# A nanobody against a bacterial nucleotide pyrophosphohydrolase

The nanobody covers a mostly helical surface of this bacterial nucleotide pyrophosphohydrolase, where glutamates and aspartates surround a small nonpolar patch and lysines sit in nearby loops. All structures and binding effects described here are computed, and none has been measured.

Target sequence: MKGIYNGKDYFELEALVESWSEDRGILDKATPMAQALKTLEETTELCVAVNSEDRIEIIDSIGDILVTLIIQCQLQDLKIEQCLESAYKVIAKRKGKMINGQFVKEESLPEGMVAGDDIPDDYRMD

Starting nanobody: DVQLQESGGGLVQAGGSLRLSCAASGSGVPFHTAGWWRQAPGKEREFVARIRSRGRIDLADSVKGRFTISIDSAENTLALQMNRLKPEDTAVYYCFAVRSESYWGQGTQVTVSS

Co-folded model of the target and the binder:
């Protein structure tokens, strides 16, 4: 773990969240759809925090989104790292370009634009 | 307080077997998750196996078919049965457990000679 964070590793935090949800009986009372709607709610709160440039609320919102995803994985009988790996296998091959602050995949680019070598060096994995 | 203690490590030849045990002392509060991580010299700690709540078992791909994780209800201990051991399984094996807090054992050395 690097940077200013001096706490538990992700795997420990994930297990603690899972244990918390068991202790609160959340898994017995929640539904997958209700949990998905909670994720949407927390994502909306992140948008608000980003717009107001509130660093504390950005951290809290990102954490809250992660908590909702961990609980969804518990409900679905999935491992969160399996879900992330599935997504990564797709994006590792994806080409595209940054437009207006968002990565736009190749099949969504305006006519005449070329994907490829637009990935900045600071995003490379070597 | 809660403490985890591993046992069962040692030296074994490739193809052999070992059984690790982890005993908890302190509070009798059940854990929701318990499992094993290992760390080889010069490498980062890596996941080996865990039992999650409701009996769900996760195993690292590198140990599937060779390692079995279980709870010994008679001794109230977490066990890791390691079969067909390979030199790359050489590491310090750490027990961990989670409820409202996370706990780690001090580790037990497993050495697999070729």

Residues are numbered sequentially along each chain, not by an antibody scheme. Every swap is in the binder, and each variant is compared with the working design, the best one so far.

## Variant 1

Problem: In the binder's CDR2, Arg52 forms a salt bridge with target Glu18 and Asp58 rests against target Lys79. In CDR3, Glu101 grazes target Leu16. What do R52S, D58E and E101M do to the predicted strength of the complex?

Solution: They weaken it greatly, and no reliable pose emerges. Serine cannot replace arginine's salt bridge, which may contribute. The starting design stays.

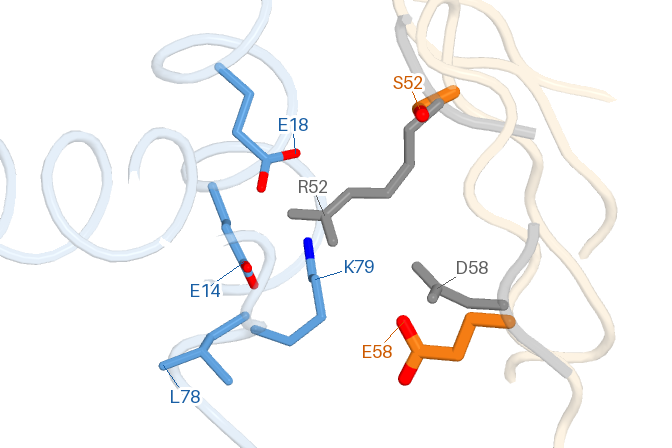
D58E and R52S near target Glu14, Glu18 and Lys79, with old side chains gray, new ones orange and target residues blue. In every panel, a dashed line is a polar contact in that particular model; a bond that most other predictions lack is treated as absent in the text.

## Variant 2

Problem: In CDR1, binder His32 lies against target Ser19 and Glu22, and Thr33 brushes Glu18. Binder Asp58 meets target Lys79, and Ser100 skims Leu16 and Ser19. If you tried H32V, T33K, D58Q and S100I, what would you anticipate?

Solution: A steep predicted decline. With no trustworthy pose, contacts cannot identify the cause. The swaps are dropped.

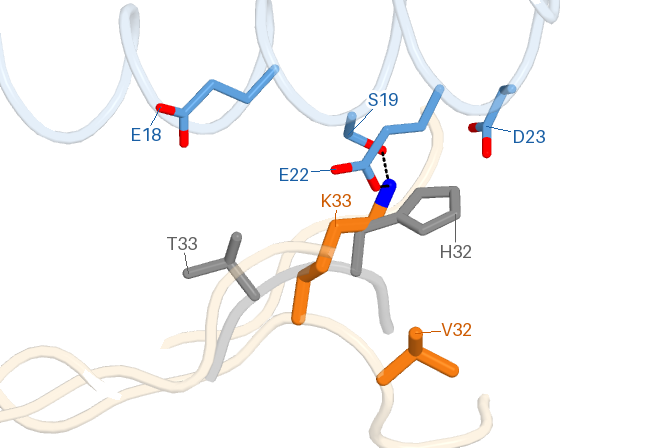
T33K and H32V near target Glu18, Ser19 and Glu22.

## Variant 3

Problem: In CDR3, binder Val98 sits on target Ala15 and Leu16, while Ser100 skims Leu16 and Ser19. Is the predicted effect of V98A and S100Y on affinity enhancing, neutral or detrimental?

Solution: Enhancing. Ala98 keeps both contacts, and Tyr100 only brushes target Leu16 and Asp23. Binder His32 and Thr33 gain hydrogen bonds to target Glu22 and the Ala15 backbone, and Arg52 gains a bridge to Glu81. Binder Ser53 leaves target Glu22, and Arg54 loses its bridge there. The smaller alanine may let the loops settle differently, though neither swap is tested alone. This becomes the working design.

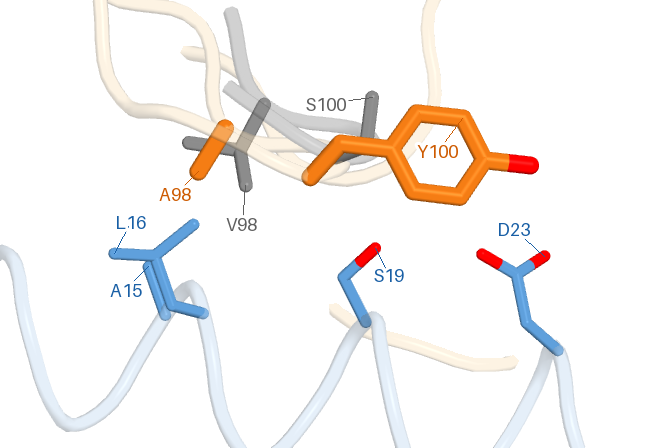
V98A and S100Y near target Ala15, Leu16, Ser19 and Asp23.

## Variant 4

Problem: Binder Arg52 bridges target Glu14, Glu18 and Glu81, Arg54 hydrogen-bonds with Glu22 and Leu27 through backbone atoms, and Arg99 bridges Asp23. How do R52K, R54M and R99W alter predicted recognition?

Solution: Recognition worsens sharply, with no dependable pose. Removing three arginines, two for uncharged residues, probably suits this acidic surface poorly. The working design stands.

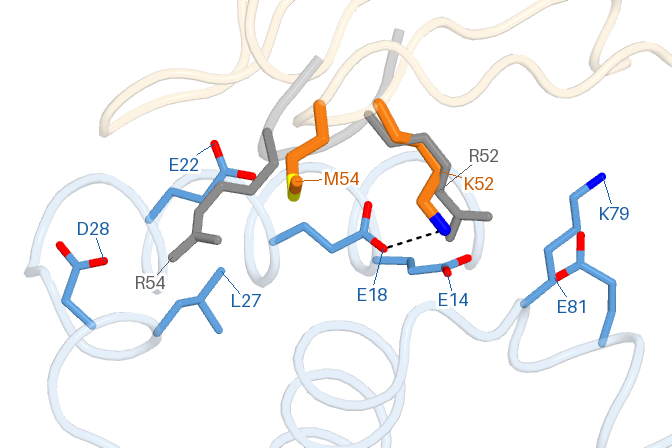
R52K and R54M near target Glu14, Glu18, Glu22 and Leu27.

## Variant 5

Problem: In CDR2, binder Arg50 bridges target Glu81, and Arg54 holds Glu22 and Leu27. What do R50Y and R54N do to the modelled strength of the complex?

Solution: They weaken it. Tyr50 meets target Phe11 and hydrogen-bonds to Glu18, but Asn54 hardly reaches Glu22. Binder His32 and Thr33 also lose their hydrogen bonds to target Glu22 and Ala15. The new contacts apparently cannot repay these losses, and neither swap is kept.

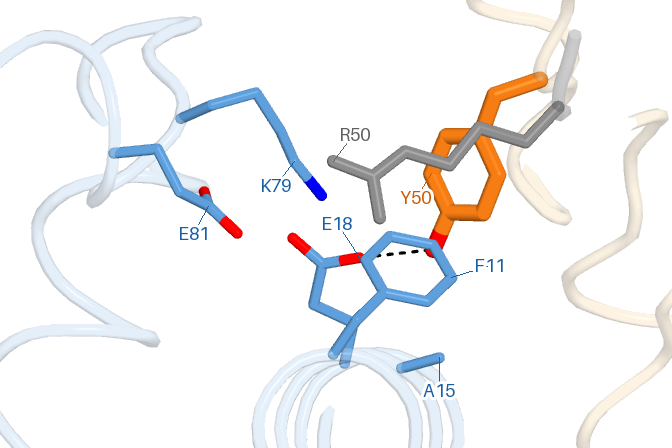
R50Y near target Phe11, Glu18 and Glu81.

## Variant 6

Problem: Binder His32 hydrogen-bonds to target Ser19 and Glu22, and Ala98 covers Ala15 and Leu16. What would you expect from H32Y and A98G?

Solution: A large predicted decline, without a credible pose. Tyrosine may be too bulky, or glycine may leave the nonpolar patch uncovered. Both are discarded.

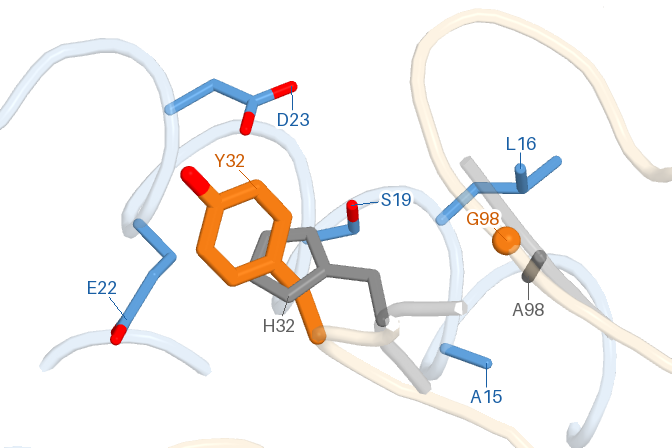
H32Y and A98G near target Ala15, Leu16, Ser19 and Glu22.

## Variant 7

Problem: Binder His32 hydrogen-bonds to target Ser19 and Glu22, Glu101 bridges Lys8, and Ser102 hydrogen-bonds to Glu12. How would you classify the predicted effect of H32L, E101D and S102V on affinity?

Solution: Enhancing. Leu32 still lies against target Ser19 and Glu22, Asp101 keeps the Lys8 bridge, and Val102 nestles among Lys8, Glu12 and Leu16. Binder Thr33 and the Ala98 backbone gain hydrogen bonds to target Ser19, although Arg52 loses Glu81. A snugger fit plausibly offsets the hydrogen bonds given up. All three swaps carry forward.

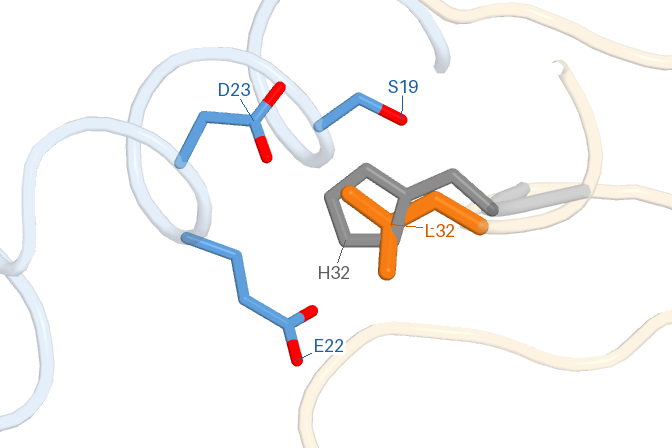
H32L near target Ser19, Glu22 and Asp23.

## Variant 8

Problem: Binder Thr33 hydrogen-bonds to target Ser19 and Ser53 to Gln74. Binder Arg54 holds target Glu22 and Leu27, and Ala98 covers Ala15 and Leu16. How do T33G, S53Y, R54E and A98G alter modelled recognition?

Solution: It worsens greatly, and no convincing pose forms. Glu54 would bring negative charge to an acidic area, while the glycines remove contacting side chains. None is adopted.

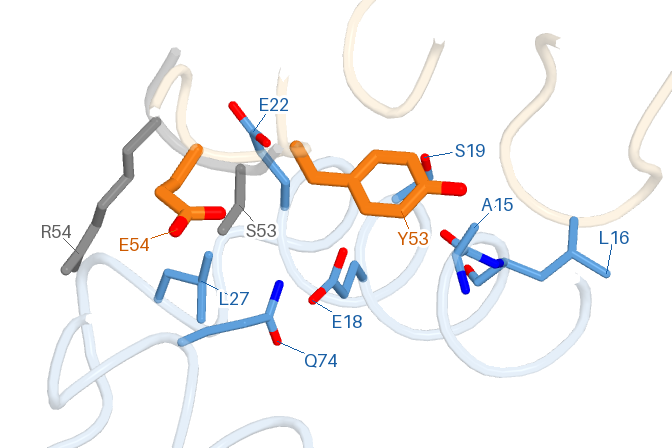
R54E and S53Y, laid onto the working design's pose, near target Glu22, Leu27 and Gln74.

## Variant 9

Problem: Binder Leu32 rests on target Ser19 and Glu22, Ser53 hydrogen-bonds to Gln74, and Phe96 in CDR3 covers Phe11, Glu12 and Ala15. What do L32I, S53A and F96L do to predicted binding strength?

Solution: They weaken it greatly. Ile32 keeps its contacts, but Ala53 cannot make the hydrogen bond and Leu96 only grazes target Glu12. Losing the hydroxyl and the aromatic cover probably matters most. The working design stays.

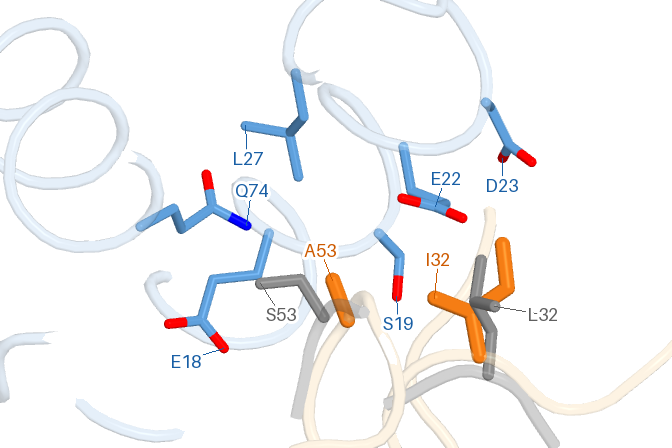
L32I and S53A near target Ser19, Glu22 and Gln74.

## Variant 10

Problem: Binder Arg52 bridges target Glu18, Ser53 hydrogen-bonds to Gln74, and Asp101 bridges Lys8. What would you anticipate from R52T, S53A and D101E?

Solution: A large predicted decline. Thr52 and Ala53 make no lasting contact, and Glu101 merely brushes target Lys8 and Leu16. Binder Arg50 shifts from target Glu81 to Glu18 and Arg54 gains a bridge to Asp28, seemingly too little compensation. The swaps are dropped.

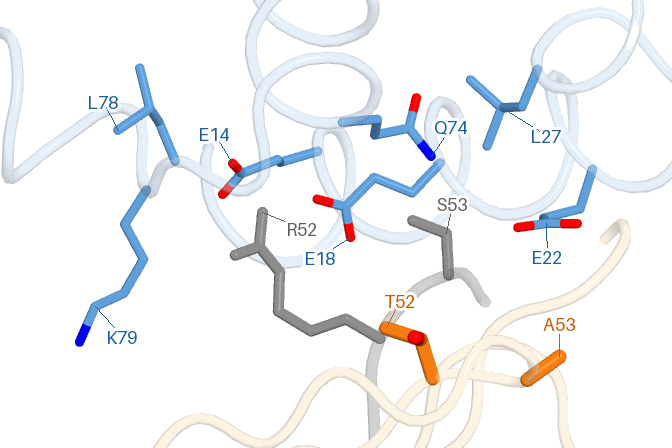
R52T and S53A near target Glu14, Glu18 and Gln74.

## Variant 11

Problem: Binder Val29 in CDR1 has no stable target contact. Binder Thr33 hydrogen-bonds to target Ser19, Ser53 hydrogen-bonds to Gln74, and Asp58 bridges Lys79. Are V29Y, T33N, S53T and D58E predicted to be enhancing, neutral or detrimental?

Solution: Enhancing. Asn33 hydrogen-bonds to target Glu18 and the Ala15 backbone, and Thr53 keeps Gln74 while leaning on Glu18. Binder Arg54 now bridges target Glu22 and Asp28. These gains likely outweigh the costs: Glu58 loses the Lys79 bridge and approaches the like-charged target Glu81, which binder Arg50 releases. Tyr29 makes no lasting contact. This is the new working design.

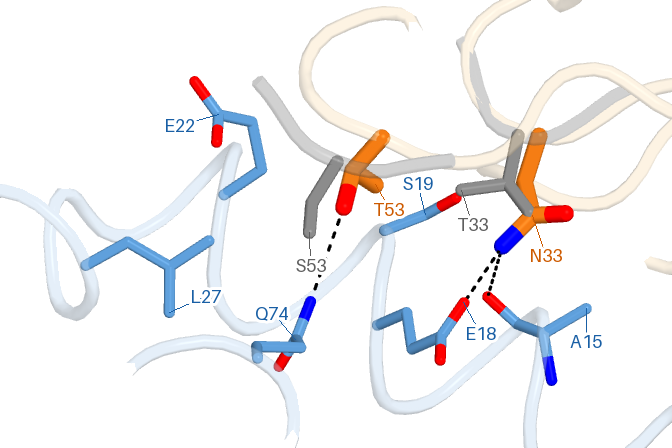
S53T and T33N near target Ala15, Glu18 and Gln74.

## Variant 12

Problem: Binder Thr53 touches target Glu18 and Gln74, Asp101 bridges Lys8, and Val102 sits among Lys8, Glu12 and Leu16. How do T53N, D101M and V102R alter predicted recognition?

Solution: It worsens. Arg102 gains a bridge to target Glu12, but Met101 loses the one to Lys8 and Asn53 trades its partners for Glu22. Binder Arg54 also loses its bridge to target Glu22. One new charge pair apparently cannot cover this, and the working design stands.

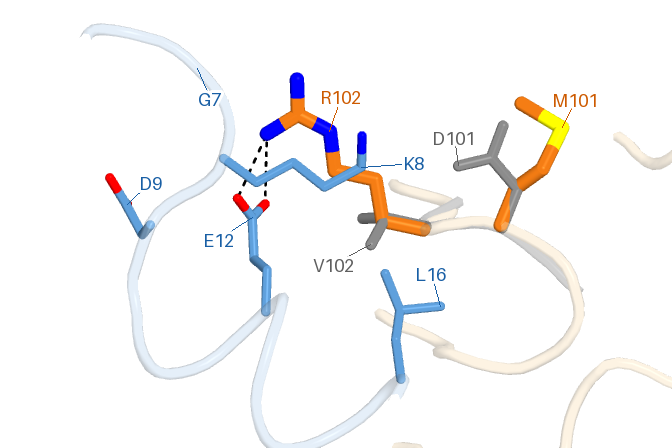
V102R and D101M near target Lys8, Glu12 and Leu16.

## Variant 13

Problem: Binder Asn33 hydrogen-bonds to target Ala15 and Glu18, and Val102 touches Lys8, Glu12 and Leu16. What do N33D and V102S do to the computed strength of the complex?

Solution: They weaken it. Asp33 loses both hydrogen bonds and sits near target Glu18, which probably repels it. Ser102 hydrogen-bonds to target Lys8 and Glu12 but leaves Leu16. Neither is kept.

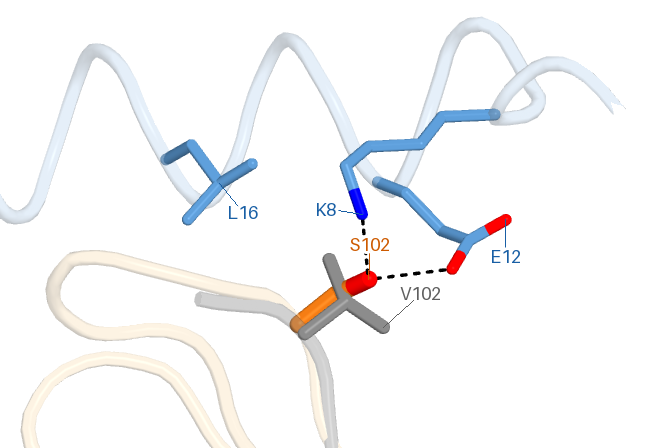
V102S near target Lys8, Glu12 and Leu16.

## Variant 14

Problem: Binder Pro30 in CDR1 has no stable target contact, while Val102 touches target Lys8, Glu12 and Leu16. What would you expect from P30R and V102A?

Solution: Essentially no predicted change. Arg30 finds no steady partner, and Ala102 retains target Lys8 and Glu12, suggesting that its Leu16 contact is dispensable. The working design stays.

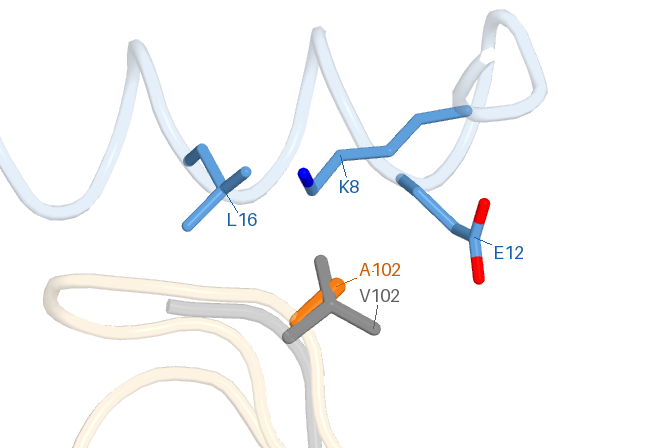
V102A near target Lys8, Glu12 and Leu16.

## Variant 15

Problem: Binder Leu32 rests on target Ser19 and Glu22, Asn33 hydrogen-bonds to Ala15 and Glu18, and Arg54 bridges Glu22 and Asp28. How would you classify the predicted effect of L32Y, N33H and R54Y on affinity?

Solution: Strongly detrimental. Tyr32 adds a hydrogen bond to target Asp23, but His33 loses the one to Ala15. Tyr54 still touches target Glu22 and Leu27 yet forms neither salt bridge, a likely contributor. All three are discarded.

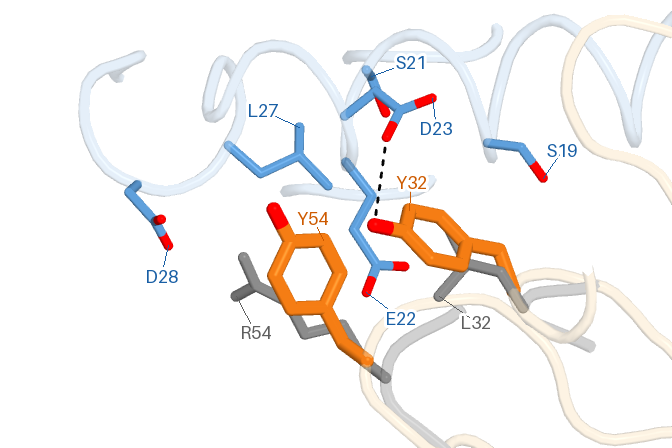
R54Y and L32Y near target Glu22, Asp23, Leu27 and Asp28.

## Variant 16

Problem: Binder Arg52 bridges target Glu14 and Glu18, and Asp101 bridges Lys8. How do R52K and D101F alter modelled recognition?

Solution: It worsens. Lys52 bridges only target Glu18, and Phe101 just skims Leu16. Binder Thr53 loses target Glu18 and Gln74, though Tyr100 gains a hydrogen bond to Asp23. Arginine's broad charged tip may span two acids better than lysine's. The working design stands.

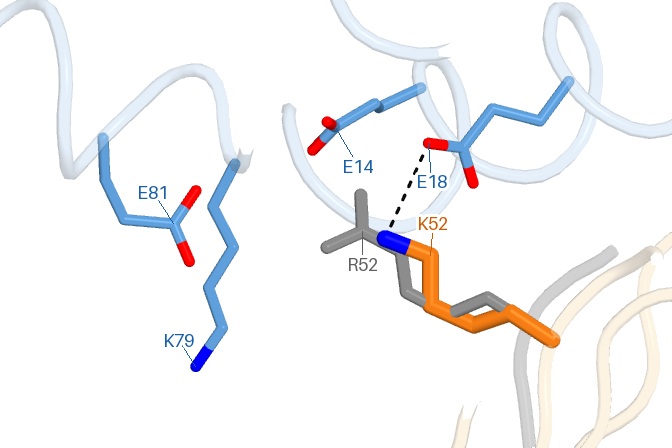
R52K near target Glu14 and Glu18.

## The final design

Variant 11 is the best overall, carrying V29Y, H32L, T33N, S53T, D58E, V98A, S100Y, E101D and S102V. It is predicted to bind far better than the start, with moderate confidence in the modelled interface.

Final nanobody: DVQLQESGGGLVQAGGSLRLSCAASGSGYPFLNAGWWRQAPGKEREFVARIRTRGRIELADSVKGRFTISIDSAENTLALQMNRLKPEDTAVYYCFAARYDVYWGQGTQVTVSS

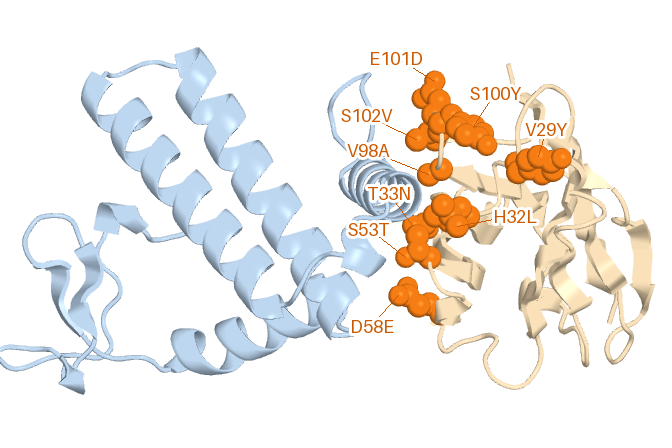
The whole final complex, with the target pale blue, the binder pale orange and side chains that differ from the start as orange spheres.

## What this target wants

Because swaps came in groups, these preferences are inferences. The predictions favor arginines facing the target's acids: binder Arg52 for Glu14 and Glu18, Arg54 for Glu22 and Asp28, Arg56 for Asp77, and Arg99 for Asp23. Binder Asp101 supplies the opposite charge for target Lys8.

Over the nonpolar patch of target Phe11, Ala15 and Leu16, they favor binder Phe96 and a small Ala98, with framework Trp37 and Trp104 against Phe11. Leucine suits binder position 32, and valine or alanine suits 102. Neutral hydrogen-bonding residues fit binder positions 33 and 53: asparagine for target Ala15 and Glu18, and threonine for Gln74.

The predictions disfavor replacing Arg52 or Arg54, placing acids at binder positions 33 or 54, and losing the charge at 101. Variants with tyrosine at 32, alanine at 53 or glycine at 98 also fare poorly every time.